The binder in this talk covers a patch of its target where greasy and aromatic side chains sit among acidic ones, partly on helices and partly on the loops between them. The target is a CBS domain-containing protein, and the sequence shown may be one domain of it.

Target sequence: MSVEYKHTILVKHVMRKVSPVCESDTLRDVALYMIKEAAPVIAVVENEIVKGVIYIQDLIDPFIPDYFNYLSDFRFVKTFGYLDSEVFSGYFKSLFLAHDIMREQFDYVEPEDSILKAMFYMHRKNITGIVVIEDGKYKGIVSRFDLIGRLYGTDTD

The binder is an 86-residue helical minibinder. Everything said here about structure or binding comes from computation; nothing is measured.

Starting binder sequence: MDREEIRQFVFILKKNQFFWTNFLRNNPEEFKKDPKIRKEFRKIVRKILKEIRRLGKKYKDELTPREKRRVKRVEELIEEALEALS

Predicted structure:
């Protein structure tokens, strides 16, 4: 008997149906779309199968030089060089794809899960959004913004 | 065979292609002003080149012809960067 659970706040009550992206989409287009939708996470989907996810913070990674991995102290380098806007515009349109940075291992929640499960993963993994998947199929996302709206909002607001 | 390792290597190649193309266009004077910084940075660049060569050899039979061409292009860019820092 499950009648005593009818007032719980579930993932389906806060989730958004943000369209996914494809592996072959450029990171420029992915980034612009994530900004437009205020989506801190996006699913990468092929043939309705979730292949991976991209978190908004992952979009910085192409610009992090490898030499940072060899520096022991930032004080030794007073400047980090410059980005050339012409190189950025010329190469960036097609160089990096969603496939290049997508995470193939990722946490997710289901529409019938408690929002506490979404909060748990966001807290434990230091992420600000999570994908919603049911039966292997992409259903949407939950962001911190969506949670805050539910927790502090009212039906009239 | 680990497809995740190949994908990570291809991403590293793309990052280096972008970075070293940008570097050569800007030829940043901050890396050359202090002889100690210049010397240490050149050591780091040689380590990066060595690692790219190692991974290119490690995955030789698993890389596509296009990916192999990218390895060679990245090696050439890094070699040019070392010349620019000499």
């Amino acid at each position: 008997m499950s009648v005593e659970y009818k007032h719980t706040i579930l993932v389906k009550h806060v989730m958004r149906k943000v369209s996914p992206v494809c592996e072959s989409d450029t990171l420029r287009d992915v980034a612009l779309y994530m900004i437009k939708e205020a989506a801190p996470v996006i699913a990468v989907v092929e043939n309705e199968i979730v292949k991976g996810v991209i978190y908004i913070q992952d979009l910085i990674d192409p610009f992090i030089p490898d030499y940072f991995n060899y520096l022991s102290d930032f004080r030794f380098v007073k400047t980090f060089g410059y980005l050339d806007s012409e190189v950025f515009s010329g190469y960036f349109k097609s160089l990096f794809l969603a496939h290049d940075i997508m995470r193939e291992q990722f946490d997710y929640v289901e529409p019938e899960d408690s929002i506490l499960k979404a909060m748990f993963y966001m807290h434990r993994k230091n992420i600000t959004g999570i994908v919603v998947i049911e039966d292997g199929k992409y259903k949407g996302i939950v962001s911190r913004f969506d949670l805050i709206g539910r927790l502090y909002g009212t039906d009239t607001d | 065979m680990d497809r995740e390792e190949i994908r990570q290597f291809v991403f590293i190649l793309k990052k280096n292609q972008f970075f070293w193309t940008n570097f050569l266009r800007n030829n940043p004077e901050e890396f050359k002003k202090d002889p100690k910084i210049r010397k240490e940075f050149r050591k780091i660049v040689r380590k990066i080149l060595k690692e790219i060569r190692r991974l290119g050899k490690k995955y030789k039979d698993e890389l596509t012809p296009r990916e192999k061409r990218r390895v060679k292009r990245v090696e050439e860019l890094i070699e040019e960067a070392l010349e620019a820092l000499s």

Helix 1 of the binder runs past target residues Asp61 to Tyr67, Leu95, Phe96 and His99 to Glu104, while helix 3 leans on target Tyr67, Tyr70 and Phe76. This starting design is the first incumbent. Each variant is compared with the incumbent of the moment and replaces it only if it is predicted to do better.

The first variant carries three substitutions on helix 1: Glu4 to His, Phe18 to Met and Arg25 to Lys. Its predicted affinity is essentially unchanged, so the incumbent stays. Phe18 packs against target Phe63, Leu83, Val87, Phe88 and Phe96; Met18 keeps the three phenylalanines. Lys25 holds Arg25's salt bridges to target Asp84 and Glu86. Glu4 sits near target Glu104, a like charge, and His4 makes only slight contact there. Similar size and charge probably explain the tie.

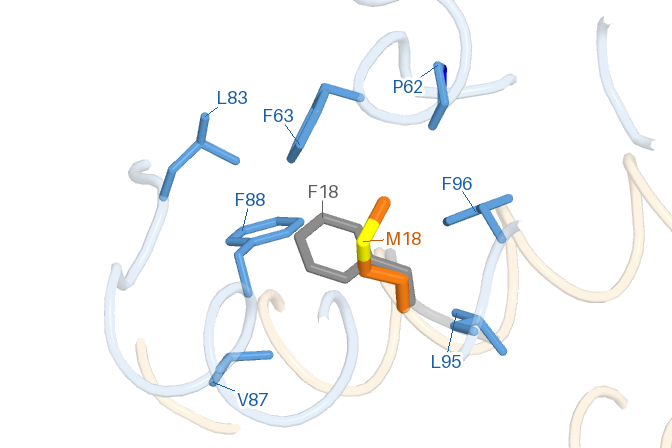
Binder Phe18 to Met, with the old side chain gray, the new one orange and target residues, including Phe63, Val87, Phe88 and Phe96, blue. These views use one predicted model apiece and draw its polar contacts as dashes; a bond that most other predictions lack is treated as absent in the text.

Next come Glu4 to Pro, Phe19 to Leu and Arg70 to Gln, the last on helix 4. This variant scores below the incumbent in the prediction, and is dropped. Phe19 packs on target Pro65 and Tyr67, whereas Arg70 hardly meets the target. The model gives no dependable placement for the variant, so its new contacts are unknown. Losing the aromatic ring at 19 may contribute.

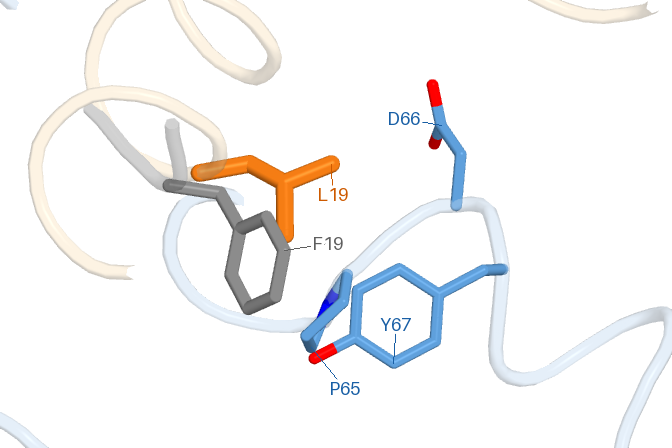
Binder Phe19 to Leu, beside target Pro65, Asp66 and Tyr67.

Now Gln17 to Ser on helix 1 joins Glu40 to Gln and Phe41 to Tyr on helix 3. By the model, this variant is less likely to bind, and the incumbent remains. Gln40 loses most of Glu40's packing on target Phe76. Tyr41 leaves target Tyr67 for Phe76 and Phe80, and hydrogen-bonds to the backbone of Phe76. Ser17, like Gln17, has only marginal contact. The contacts don't say which change costs most.

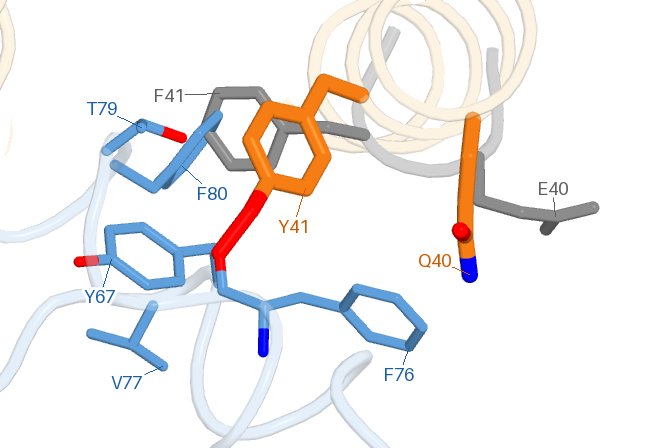
Binder Phe41 to Tyr and Glu40 to Gln, near target Tyr67, Phe76, Val77, Thr79 and Phe80.

The following variant combines Phe11 to Met, Asn22 to Arg and Arg70 to Val. It is far inferior by the predicted score, and goes no further. In the incumbent, Phe11 packs on target Asp61, Pro62, Phe96 and Ile101, while Asn22 hydrogen-bonds to the backbone of target Tyr82 and Asp84. Again the variant's pose is too uncertain to read. Methionine is greasy but has no ring, which may matter at 11.

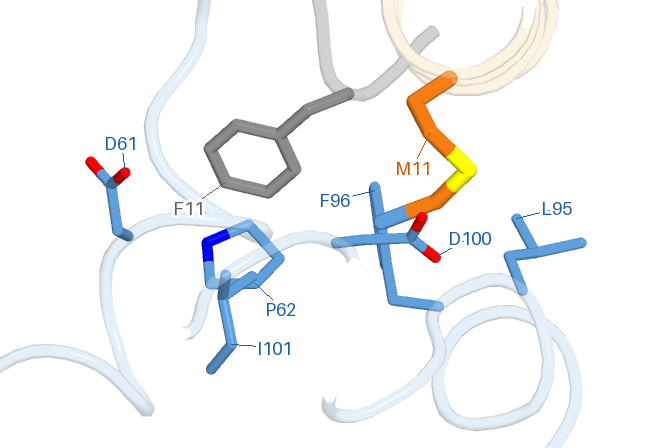
Binder Phe11 to Met, with target Asp61, Pro62, Phe96 and Ile101 among the residues drawn.

Here the substitutions are Arg7 to Tyr, Phe18 to Asn and Glu40 to Asp. Predicted affinity is much lower, and the incumbent holds. Arg7 has a salt bridge to target Glu104 and hydrogen bonds to the backbone of His99 and Met102, which tyrosine's uncharged side chain can't fully replace. Phe18 lies among greasy target residues, where a polar asparagine is a plausible liability. With no trustworthy pose, the damage can't be divided among the three.

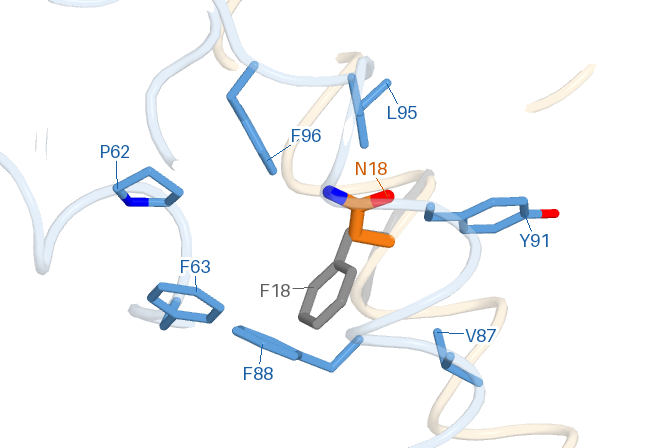
Binder Phe18 to Asn, laid onto the earlier design's pose, near target Phe63, Val87, Phe88 and Phe96.

Three helix 1 neighbors change together: Gln17 to Glu, Phe18 to Leu and Phe19 to His. This variant scores above the incumbent in the prediction, so all three substitutions carry forward. Leu18 packs on target Phe88, Phe92 and Phe96, staying greasy in a greasy setting. His19 keeps contact with Pro65 and adds hydrogen bonds to the backbone of target Pro62 and Phe63. Glu17 now packs on target Phe92. His19 may help by pairing an aromatic ring with polar groups, but the three are never separated.

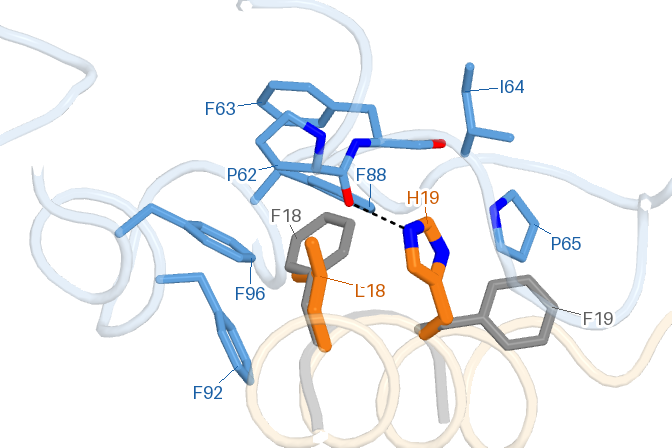
Binder Phe18 to Leu and Phe19 to His, around target Pro62, Phe63, Pro65, Phe88 and Phe96.

On this new incumbent, Glu4 to Asn, Arg7 to Leu and Lys47 to Tyr are tried. The variant is inferior by the predicted score, and is set aside. Leu7 gives up the salt bridge to target Glu104 and keeps only a light touch on His99. Tyr47 packs on target Tyr70 just as Lys47 does, and Asn4 adds little. Glu17 even gains a hydrogen bond to target Tyr91. The lost positive charge at 7 is the likeliest cost.

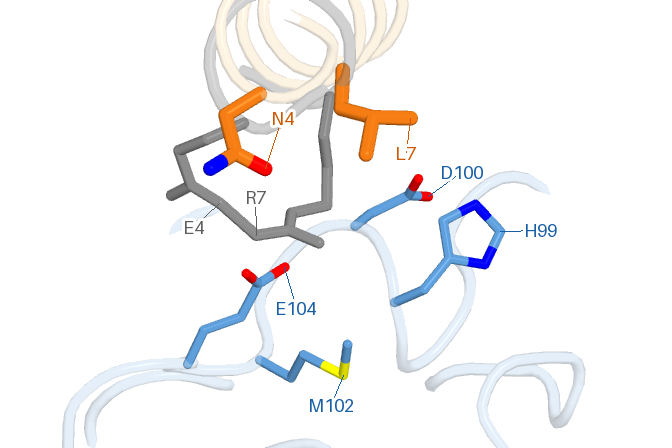
Binder Arg7 to Leu and Glu4 to Asn, near target His99, Asp100, Met102 and Glu104.

Another variant brings Lys14 to Glu, Phe31 to Trp and Arg70 to Lys. Binding is less likely, by the model, and the incumbent is kept. Lys14 pairs with target Asp100 and hydrogen-bonds to the backbone of Leu95; Glu14 retains only packing on Phe96. Trp31 gains contact with target Tyr67 and the backbone of Thr79, while Lys70 loses Arg70's hydrogen bond to Tyr91. Putting a negative charge near Asp100 probably hurts.

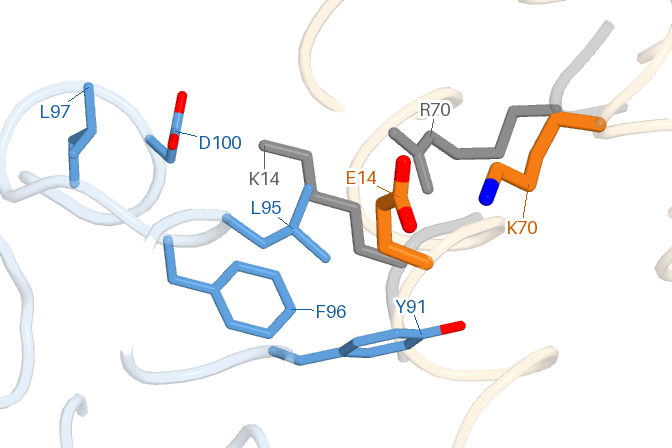
Binder Lys14 to Glu and Arg70 to Lys, with target Tyr91, Leu95, Phe96 and Asp100 in view.

Lys14 changes again, this time to Asn, alongside Ile37 to Ala on helix 3. Predicted affinity is lower, and neither substitution is kept. Asn14 still hydrogen-bonds to the backbone of target Leu95 and packs on Leu95 and Phe96, but its salt bridge to Asp100 is gone. Ala37 continues to pack on target Phe76. The missing charge at 14 is a reasonable suspect, though the smaller side chain at 37 isn't cleared.

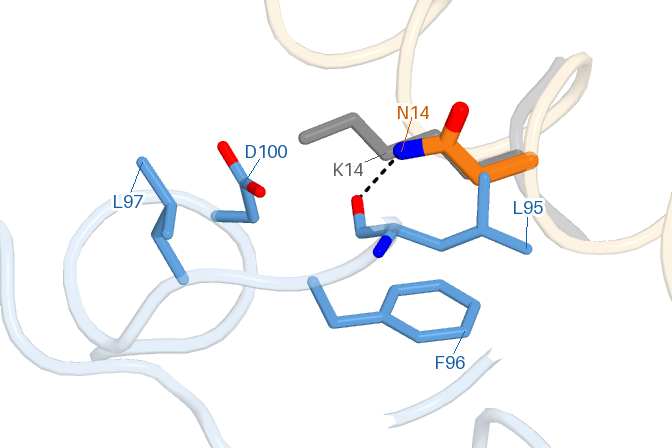
Binder Lys14 to Asn, beside target Leu95, Phe96, Leu97 and Asp100.

The next pair is Ile12 to Arg on helix 1 and Asn27 to Ile in the loop that follows. This variant is more likely to bind, by the model, and becomes the incumbent with both substitutions. Ile12 scarcely reaches target Asp66; Arg12 forms a salt bridge with it and hydrogen-bonds to Tyr70. Lys15 gives up its own salt bridge to Asp66 and hydrogen-bonds to the backbone of Asp61 instead. Residue 27 has no steady target contact either way. Arginine's charge facing an acid offers a simple explanation.

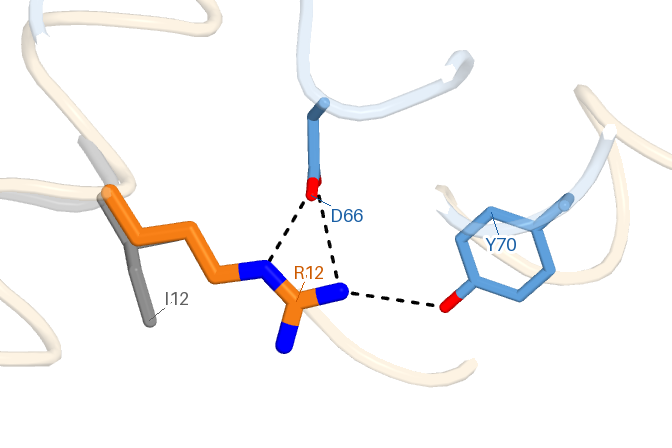
Binder Ile12 to Arg, facing target Asp66 and Tyr70.

Arg7 to Lys, Lys14 to Ile and Arg25 to Lys now go in together. The prediction places this variant below the incumbent, which stands. Lys7 keeps the salt bridge to target Glu104 but loses packing on His99. Ile14 loses both the salt bridge to Asp100 and the hydrogen bond to the backbone of Leu95, leaving packing on Phe96. Lys25 keeps its acidic partners. Removing the charge at 14 looks the most costly, by inference.

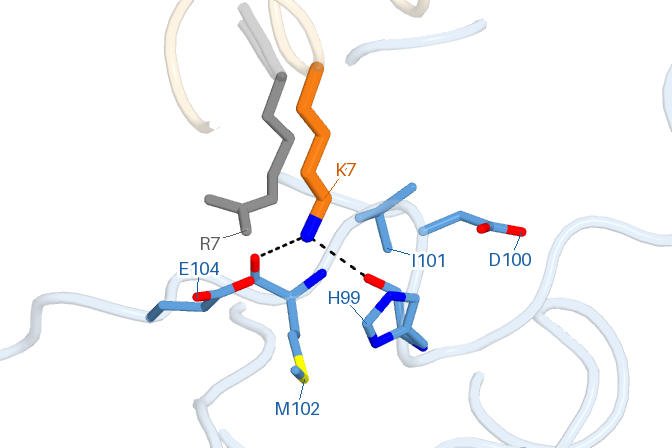
Binder Arg7 to Lys, near target His99, Asp100, Met102 and Glu104.

A further variant has Phe11 to Tyr, Asn22 to Leu and Ile37 to Lys. It is superior by the predicted score, and all three substitutions are carried forward. Tyr11 keeps packing on target Pro62, Phe96, Asp100 and Ile101 and adds a hydrogen bond to Asp61. Lys37 still packs on Phe76 and now hydrogen-bonds to its backbone. Leu22, by contrast, loses hydrogen bonds to the backbone of Tyr82 and Asp84. A ring with a polar end seems well suited to position 11, though the credit is shared.

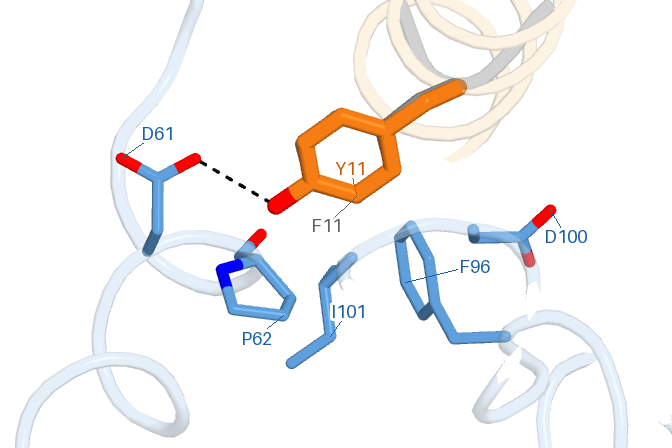
Binder Phe11 to Tyr, among target Asp61, Pro62, Phe96, Asp100 and Ile101.

Lys58 to Arg on helix 3 and Val71 to Leu on helix 4 come next. The predicted score doesn't meaningfully move, and the incumbent remains. None of the four side chains has a steady contact with the target, and each swap preserves its chemical character, so a neutral result is unsurprising.

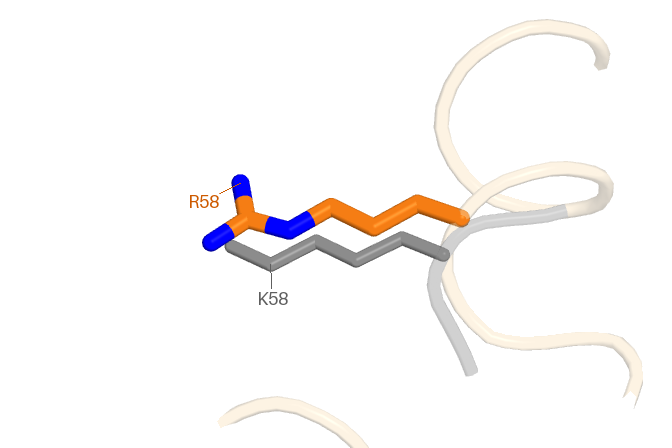
Binder Lys58 to Arg, with no target residue close enough to be drawn.

This variant has Arg25 to Lys, Asn26 to Tyr and Lys47 to Ile. Predicted affinity is level with the incumbent's, which is retained. Lys25 forms a salt bridge with target Asp84, and Tyr26 packs on Tyr82 and Asp84 and hydrogen-bonds to Asp84. Ile47 packs on Tyr70, as Lys47 does. The contacts look richer, yet they don't explain why the score stays flat.

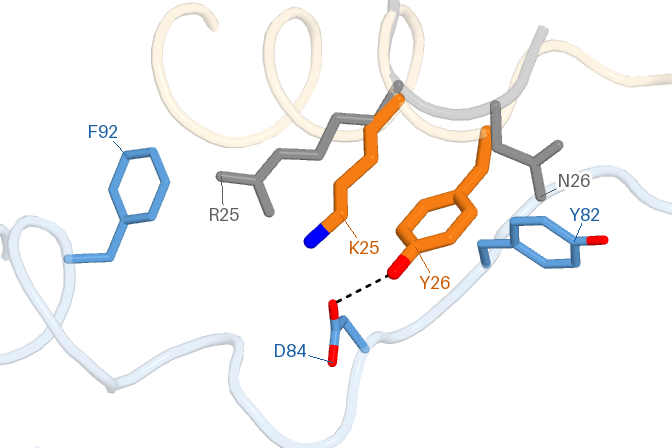
Binder Asn26 to Tyr and Arg25 to Lys, near target Tyr82, Asp84 and Phe92.

Tyr11 to Lys, Lys15 to Gln and Asn16 to Gln fall side by side on helix 1. The variant scores far below the incumbent in the prediction, and is rejected. Lys11 makes a salt bridge to target Asp61 but packs only on Ile101, losing Pro62, Phe96 and Asp100. Gln15 loses its salt bridge to Asp61 and its hydrogen bond to the backbone of Ile64. Gln16 keeps Asn16's contacts with Asp66. Charge at 11 apparently doesn't make up for the lost ring, though Gln15 may share the blame.

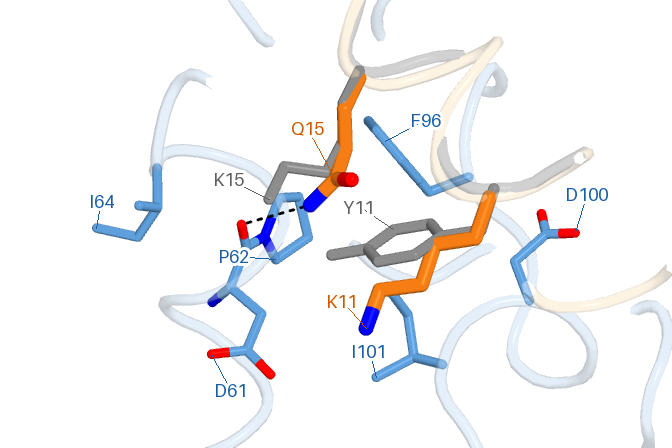
Binder Tyr11 to Lys and Lys15 to Gln, around target Asp61, Pro62, Ile64, Phe96 and Asp100.

The overall best is therefore the incumbent that gained Tyr11, Leu22 and Lys37, on top of Arg12 and Ile27, and Glu17, Leu18 and His19. It is predicted to bind far better than the starting design.

Final binder sequence: MDREEIRQFVYRLKKNELHWTLFLRNIPEEFKKDPKKRKEFRKIVRKILKEIRRLGKKYKDELTPREKRRVKRVEELIEEALEALS

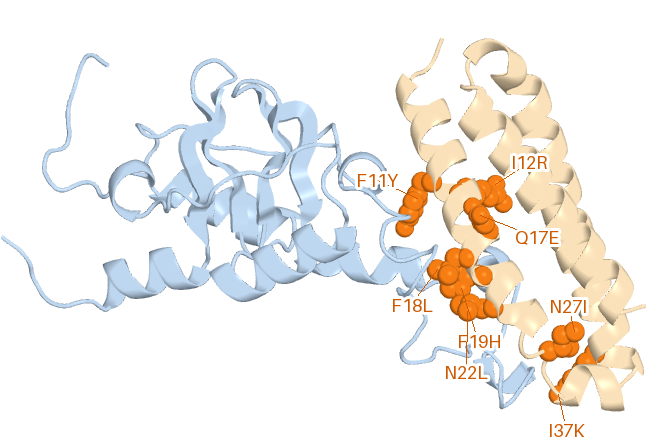
The whole final complex, with the target pale blue, the binder pale orange and the side chains that differ from the start shown as orange spheres.

So what does this target want? The predictions favor a helix 1 that matches positive charge to the target's acids and greasy surface to its aromatics. Position 14 wants lysine, near target Asp100: Glu, Asn and Ile all come with losses. Position 7 favors arginine, near Glu104, although every replacement there arrives with other changes. Arg12 suits Asp66, and Lys15 suits Asp61.

Position 11 needs an aromatic ring, with tyrosine favored; methionine and lysine both appear in steep predicted drops. Position 18 should stay greasy: leucine sits in an improved variant, methionine in a neutral one and asparagine in a very poor one. At 19, histidine is favored over leucine. On helix 3, keeping Phe41 and Glu40 is the cautious choice near Tyr67 and Phe76, and Lys37 is a promising partner for Phe76.

What to avoid is negative charge beside Asp100, polar groups at 18, and trading the ring at 11 for charge alone. Arg25 to Lys looks tolerable, since it appears in two neutral variants. And a longer list of contacts, as with Tyr26, doesn't guarantee a better prediction. Because most substitutions travel in groups, these are preferences to test one at a time.